# Editing a minibinder against a DRTGG domain

The target is a DRTGG domain-containing protein from a Spirochaetales bacterium, and the binder is a 70-residue minibinder with three helices.

Target sequence: MKLETVLQKIPCSVLVKGKEFENLDLRSIVASDLMSDVLTAVDDRFLIVTSLNSEQVIRTADIVGSPAVLLVNGKHPQDGMIRLAEEFGITLLSTPLSTYKVCYLLGILLEGK

Starting design: GPPPLSAFRRRFRARILRKMAERGPDYFLEHLEELAAELAAEFGAGSPEVRARIEAFLEVVFELLEELSQ

Predicted starting complex, target first:
Amino acid sequence: MKLETVLQKIPCSVLVKGKEFENLDLRSIVASDLMSDVLTAVDDRFLIVTSLNSEQVIRTADIVGSPAVLLVNGKHPQDGMIRLAEEFGITLLSTPLSTYKVCYLLGILLEGK
Amino acid sequence: GPPPLSAFRRRFRARILRKMAERGPDYFLEHLEELAAELAAEFGAGSPEVRARIEAFLEVVFELLEELSQ
């Protein structure tokens, strides 16, 4: 699943363009508000979909090697989140859509290939 | 089926070691203990599979912290 396709199908604001933003390939998603789900994910190069808007989400993404984070439910980054995403080269997106709607749309994209 | 915990543990350990080489060992010490504490607090909410991965994660963290203190 290309990040370009995600941006075409989901109304997103691009808050930070991370490394490989222009040619980012996402193998799966992890949608959770628990850091345990993200830190223990077995997949590689997944999009994090979360309502958590602290810099700790970016630290978690960096540790597990996730290239991108999508904030749902119209959440705005808290202080430091944008700066850390820029520093680590992690793409940061936001959408007004709910977690459910985003997961539904992403599910279609992953199955449709 | 799901990957064995030993494969998950090896991959996670290798990733942490690579990050410490890229960003310095203080990156690991400053942040990973806080994340481990959050994982411990979340332990009871996880499925049996998630709980086993949290345990494996915490064991790797503890092993690396011991190695760094020597």
């Amino acid at each position: 699943m290309k990040l370009e396709t995600v941006l075409q199908k989901i109304p997103c604001s691009v808050l930070v363009k991370g490394k490989e933003f222009e040619n980012l390939d996402l193998r799966s998603i992890v949608a959770s508000d628990l850091m345990s789900d993200v830190l223990t994910a077995v997949d590689d190069r997944f999009l994090i979909v979360t309502s958590l808007n602290s810099e700790q989400v970016i630290r978690t993404a960096d540790i597990v090697g996730s290239p991108a984070v999508l904030l749902v439910n119209g959440k705005h980054p808290q202080d430091g989140m944008i700066r850390l995403a820029e520093e680590f080269g992690i793409t940061l997106l936001s959408t007004p859509l709910s977690t459910y709607k985003v997961c539904y749309l992403l599910g279609i994209l992953l199955e449709g290939k | 089926g799901p990957p064995p915990l030993s494969a998950f543990r090896r991959r996670f350990r290798a990733r942490i070691l690579r990050k410490m080489a890229e960003r310095g060992p203080d990156y690991f010490l400053e942040h990973l203990e806080e994340l481990a504490a959050e994982l411990a607090a979340e332990f009871g909410a996880g499925s049996p599979e998630v709980r086993a991965r949290i345990e494996a994660f915490l064991e790797v963290v503890f092993e690396l912290l011991e190695e760094l203190s020597q």

All structures and changes in binding are computed predictions, unconfirmed by measurement.

Binder helix 1 places F8 against target T40 and V42, while R15 pairs with target D44, and K19 and R23 with target D62. On helix 2, L35 and L39 meet the target's own L39, H31 hydrogen-bonds to target R59, and E42 to the backbone of target M35 and S36. Helix 3 rests on target S36, L39 and T40.

## H to P at position 31, E to Y at position 38

For this variant, predicted binding persists about unchanged. P31 still touches target R59 but loses the hydrogen bond, while Y38 lies more fully against target M35 and Q56. The effects may cancel, and the starting design stays.

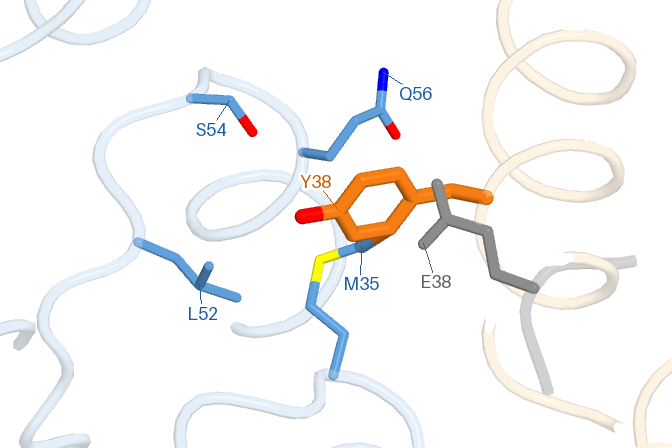
E to Y at position 38, with the old side chain gray, the new one orange, and target M35, L52, S54 and Q56 blue. The close-ups each come from a single predicted structure, whose polar contacts are dashed; the description keeps to bonds found in a majority of the models.

## L to H at position 39, R to P at position 53

With these edits, the modelled association seems to deteriorate. Binder L39 had touched target S36 and L39, and R53 target T40. The variant cannot be placed reliably, so a proline disturbing helix 3 is only one possible cause.

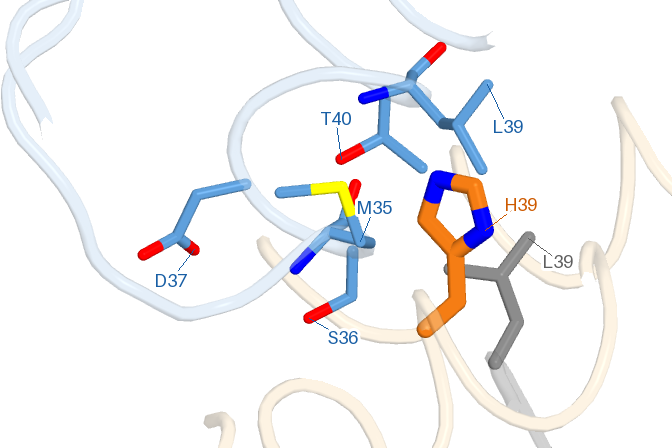
L to H at position 39, overlaid on the earlier pose near target S36 and L39.

## H to D at position 31, E to A at position 34

Carrying these edits, the binder is essentially unchanged in predicted binding. D31 replaces the hydrogen bond to target R59 with a salt bridge, but nearby target D62 may repel it enough to offset the gain. Position 34 remains peripheral.

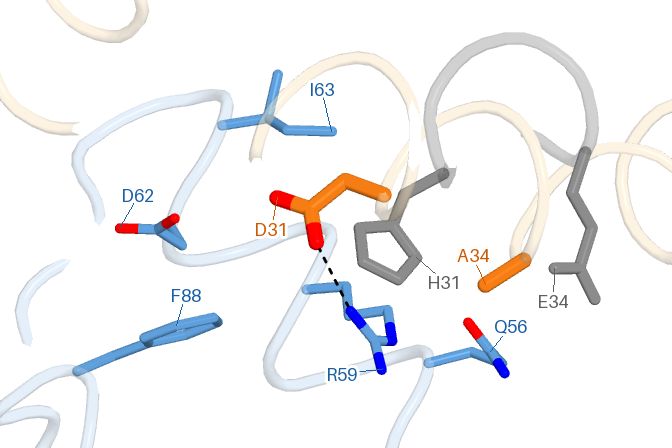
H to D at position 31 and E to A at position 34, with target Q56, R59 and D62.

## H to T at position 31, L to H at position 39

Benchmarked against the best design so far, this variant ranks about equally for predicted binding. The pose shifts, T31 meets target R59 and I63, and H39 hydrogen-bonds to target S36. Since histidine is tolerated here, proline at 53 becomes the likelier cause of the earlier loss.

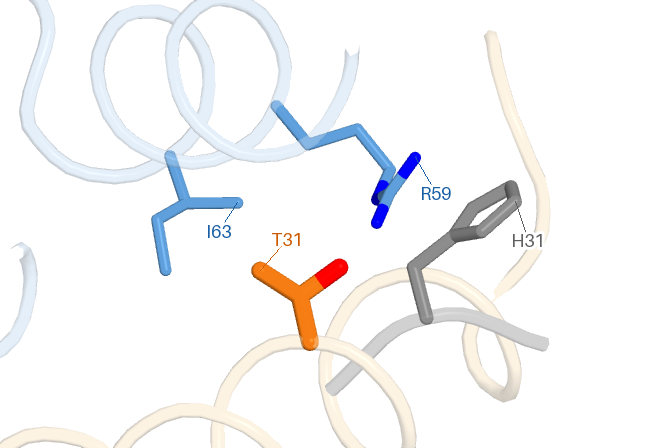
H to T at position 31, with target R59 and I63.

## L to F at position 35, E to L at position 42

If the binder takes on these edits, its engagement is expected to be greatly impaired. No dependable pose emerges. Leucine cannot reproduce the hydrogen bonds from E42 to target M35 and S36, a plausible cost, though the larger ring at 35 could also contribute.

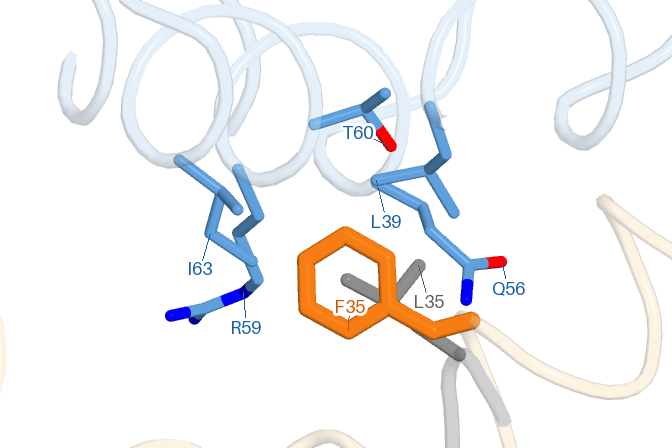
L to F at position 35, overlaid on the earlier pose near target L39, Q56 and T60.

## L to A at position 39, R to L at position 53

For this design, computed binding stays about level. A39 only grazes target L39, while L53 keeps the arginine's contact with target T40. New packing between binder L35 and target T60 may compensate for the smaller side chain.

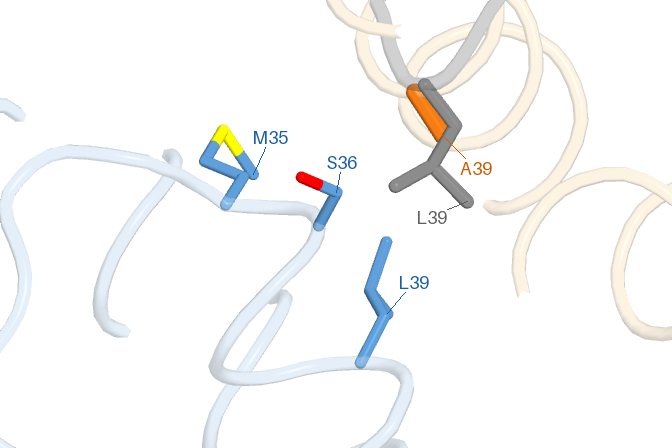
L to A at position 39, with target M35, S36 and L39.

## R to Y at position 15, E to L at position 34

With this pair, the predicted association weakens, and the pose is uncertain. R15 had paired with target D44 and bonded to the backbone of target V64, whereas E34 scarcely reached the target. Losing the arginine therefore seems the likelier cause.

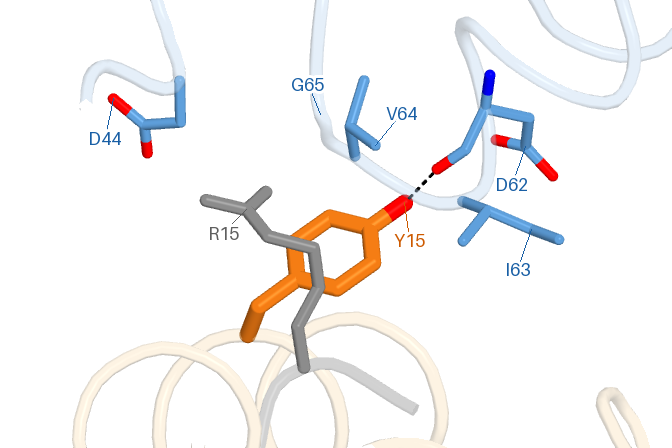
R to Y at position 15, with target D44, D62 and V64.

## E to Q at position 38, A to R at position 45

Carrying these edits, the binder is greatly improved in predicted binding. Where glutamate only brushed target M35 and Q56, Q38 settles against both and hydrogen-bonds to Q56. A neutral amide is probably easier to bury beside methionine than a charge is. In the loop, R45 reaches target L34, which alanine did not. Either edit could be responsible, and both are carried forward.

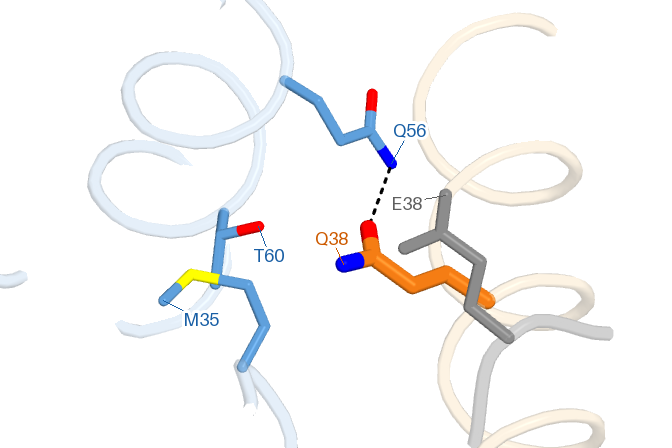
E to Q at position 38, with target M35, Q56 and T60.

## R to E at position 11, L to M at position 39

Against the new best design so far, this variant ranks lower for predicted binding. R11 had touched target D43 and bonded to the backbone of target V64. E11 makes no lasting contact, perhaps because the aspartate repels it. M39 adds contact with target M35, apparently too little to compensate.

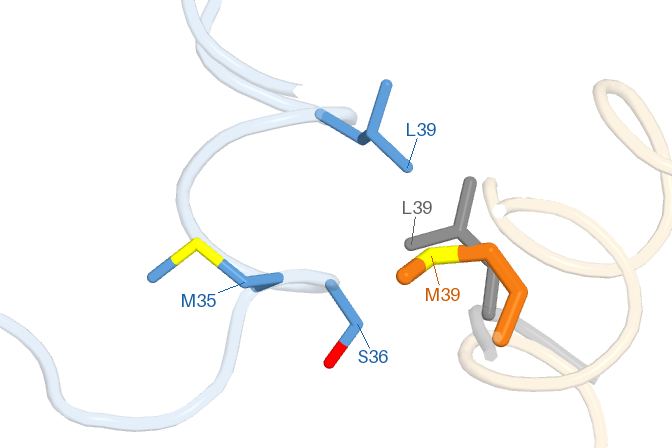
L to M at position 39, with target M35, S36 and L39.

## E to H at position 34, L to Y at position 35

If the binder adopts these edits, its modelled engagement is severely impaired. H34 trades a salt bridge with target R59 for a hydrogen bond to target Q56. Y35 keeps target I63 and reaches target L39 and R59, but leaves T60. The lost charge pair or the burial of a hydroxyl may outweigh the new contacts.

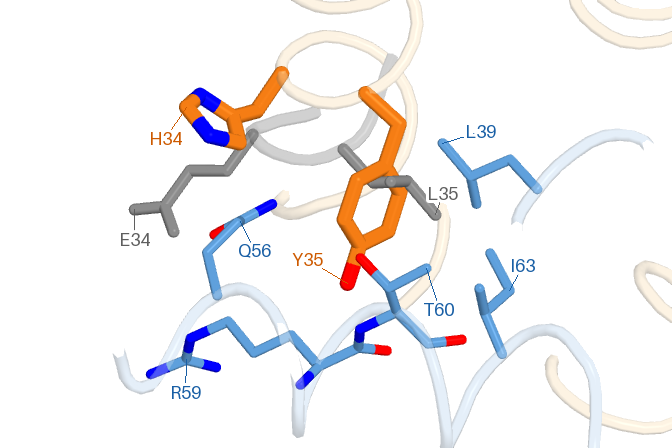
L to Y at position 35 and E to H at position 34, with target Q56, R59 and I63.

## Y to R at position 27, F to E at position 28

For this variant, predicted binding improves greatly. Neither aromatic residue held a steady target contact in the best design so far. R27 now forms a salt bridge with target E87, and binder F12, R15 and I16 close onto target I63. These gains presumably outweigh placing E28 near the like charge of target D62. Both edits are kept.

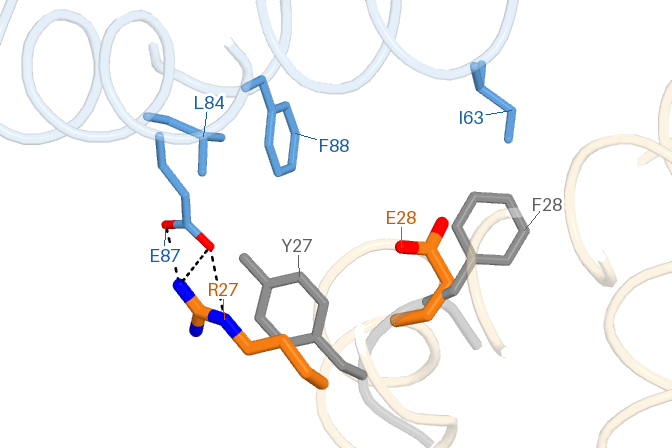
Y to R at position 27 and F to E at position 28, with target I63, E87 and F88.

## R to K at position 23, I to M at position 54

With these edits, the computed association seems to deteriorate sharply. K23 keeps the positive charge but loses the salt bridge to target D62 and most contact with target F88. M54 touches target S36 as before, which suggests that arginine's reach and flat head matter at 23.

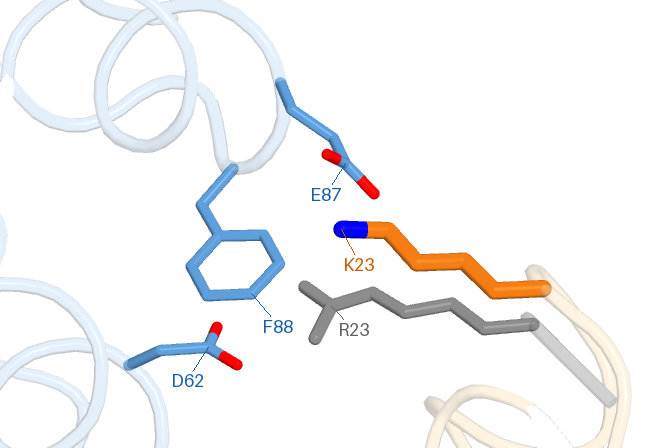
R to K at position 23, with target D62, E87 and F88.

## F to Y at position 12, L to F at position 35

Carrying this pair, the binder is about unchanged in predicted binding. Y12 retains target V64 but releases target L39 and I63, while F35 adds target L39 to its contacts with T60 and I63. Tolerance of F35 here points toward the loss of E42 as the earlier problem, though the background differs.

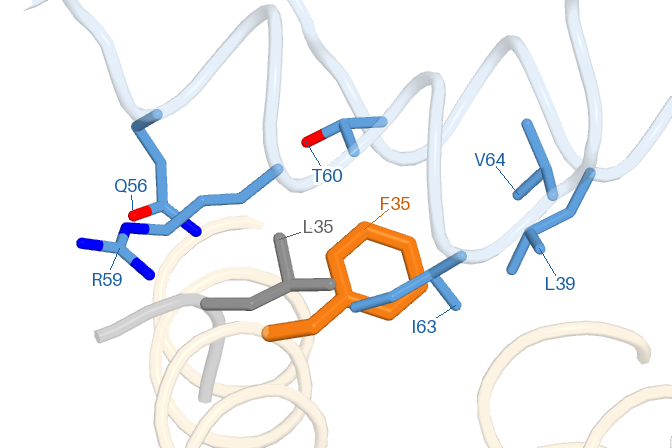
L to F at position 35, with target L39, T60 and I63.

## R to L at position 23, E to H at position 42

Compared with the best design so far, this variant ranks far lower for predicted binding. L23 leaves target D62 and F88, and H42 touches target S36 without any of the glutamate's hydrogen bonds. The pose shifts, plausibly because two polar anchors go at once.

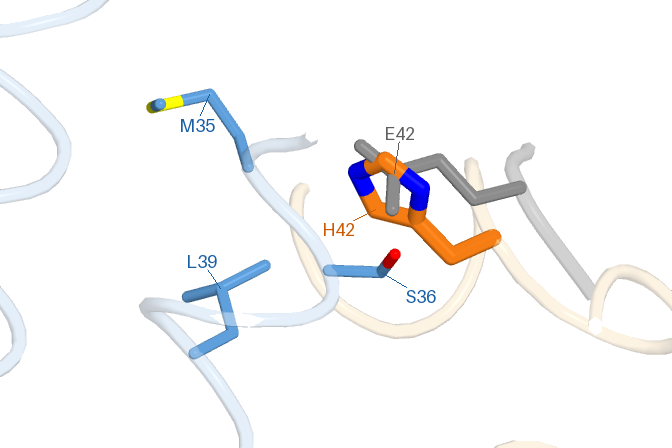
E to H at position 42, with the old binder overlaid on the new pose near target M35 and S36.

## F to V at position 12, H to D at position 31

If the binder takes on these edits, its engagement is predicted to suffer. Of target L39, I63 and V64, the small V12 reaches only I63. D31 pairs with target R59 but gives up target F88, and binder R23 loses its salt bridge. One new charge pair apparently cannot cover these losses.

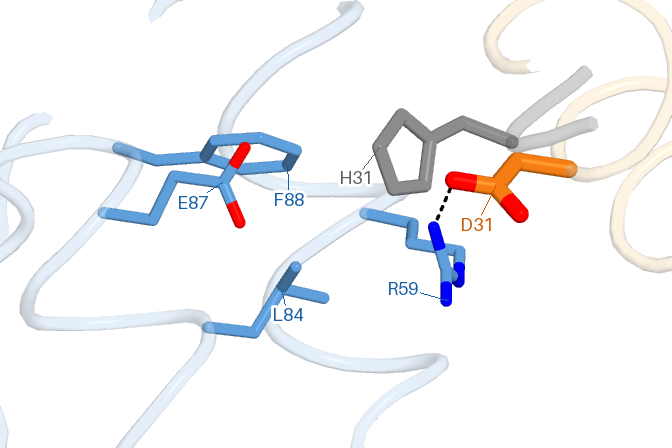
H to D at position 31, with target R59, E87 and F88.

## I to V at position 16, R to K at position 27

For this design, predicted binding deteriorates steeply. V16 hardly reaches target I63, where isoleucine had packed, and K27 loses the salt bridge to target E87. Both edits preserve chemical class but shorten the side chain, so reach may be the issue.

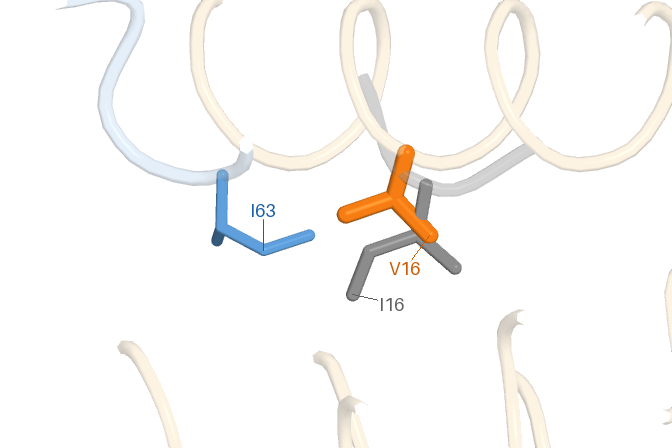
I to V at position 16, with target I63.

## F to K at position 12, H to D at position 31

With these edits, the modelled association falls sharply. D31 again pairs with target R59, while K12 only skims target L39 and V64. The loss is larger than with V12 and the same aspartate, suggesting that this nonpolar patch suits a charge even less than a small hydrophobic group.

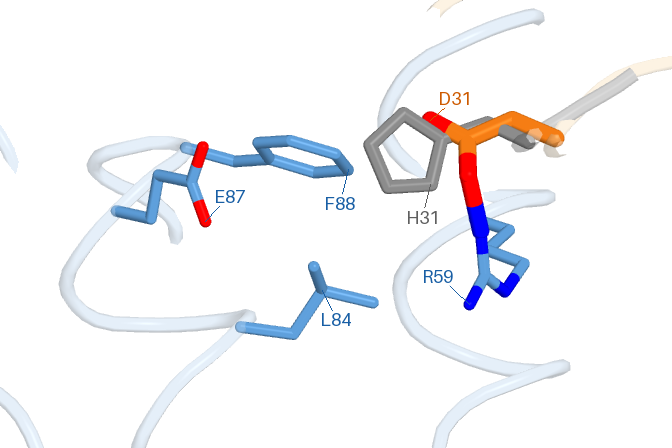
H to D at position 31, with target R59, L84 and F88.

## R to H at position 27, L to T at position 39

Carrying these edits, the binder is heavily impaired in predicted binding. H27 reduces the salt bridge with target E87 to a hydrogen bond, and T39 keeps target L39 but loses target M35 and S36. Earlier designs tolerate changes at 39, so the lost charge is the stronger suspect.

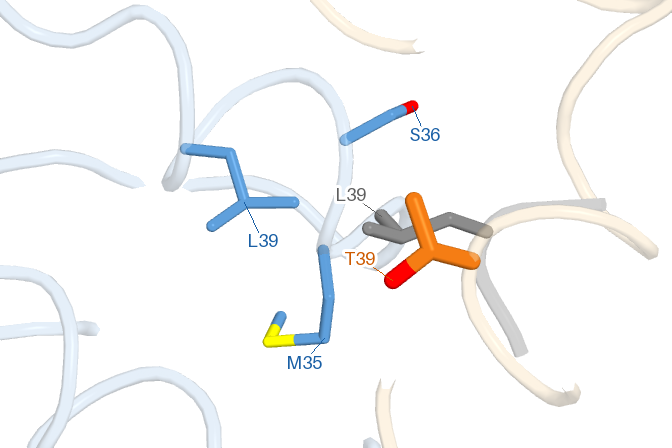
L to T at position 39, with target M35, S36 and L39.

## G to V at position 46, F to E at position 62

Benchmarked against the best design so far, this variant ranks higher for predicted binding, and both edits are kept. Loop residue V46 brushes target L34 and S36, which glycine did not, and binder position 62 makes no steady contact before or after. These contacts explain little, although new packing of binder I54 against target L39 and T40 suggests an indirect effect.

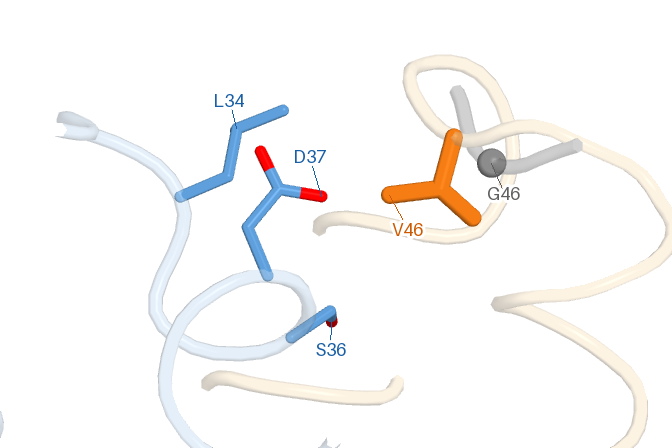
G to V at position 46, with target L34, S36 and D37.

## The resulting design

This last design is the best overall. It carries R27, E28, Q38, R45, V46 and E62, has a confidently modelled interface, and is predicted to bind far better than the start.

Final sequence: GPPPLSAFRRRFRARILRKMAERGPDRELEHLEELAAQLAAEFGRVSPEVRARIEAFLEVVEELLEELSQ

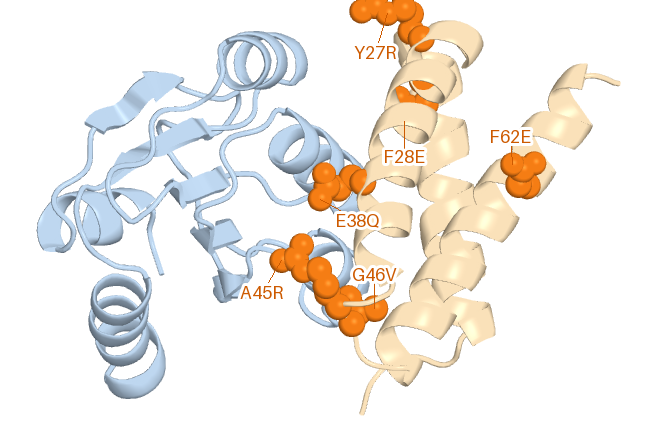
The final complex, with the target pale blue, the binder pale orange, and side chains that differ from the start as orange spheres.

## What this target wants

The predictions favor a nonpolar center, with large hydrophobic side chains at binder positions 12 and 35 covering target L39, T60, I63 and V64, supported by I54 and F57. On one side, they favor arginines at 23 and 27 facing target D62 and E87. On the other, they favor glutamate at 42 for the backbone of target M35 and S36, and glutamine at 38 together with arginine at 45 against target Q56, M35 and L34.

Binder positions 31 and 39 accept several side chains, depending on the accompanying edit. Designs fare worse in the models when they replace the arginines at 11, 15, 23 or 27 (even with lysine at the last two), remove E42, or put valine or lysine at 12, tyrosine at 35 or proline at 53. Because the edits come in pairs, each single-position preference remains an inference.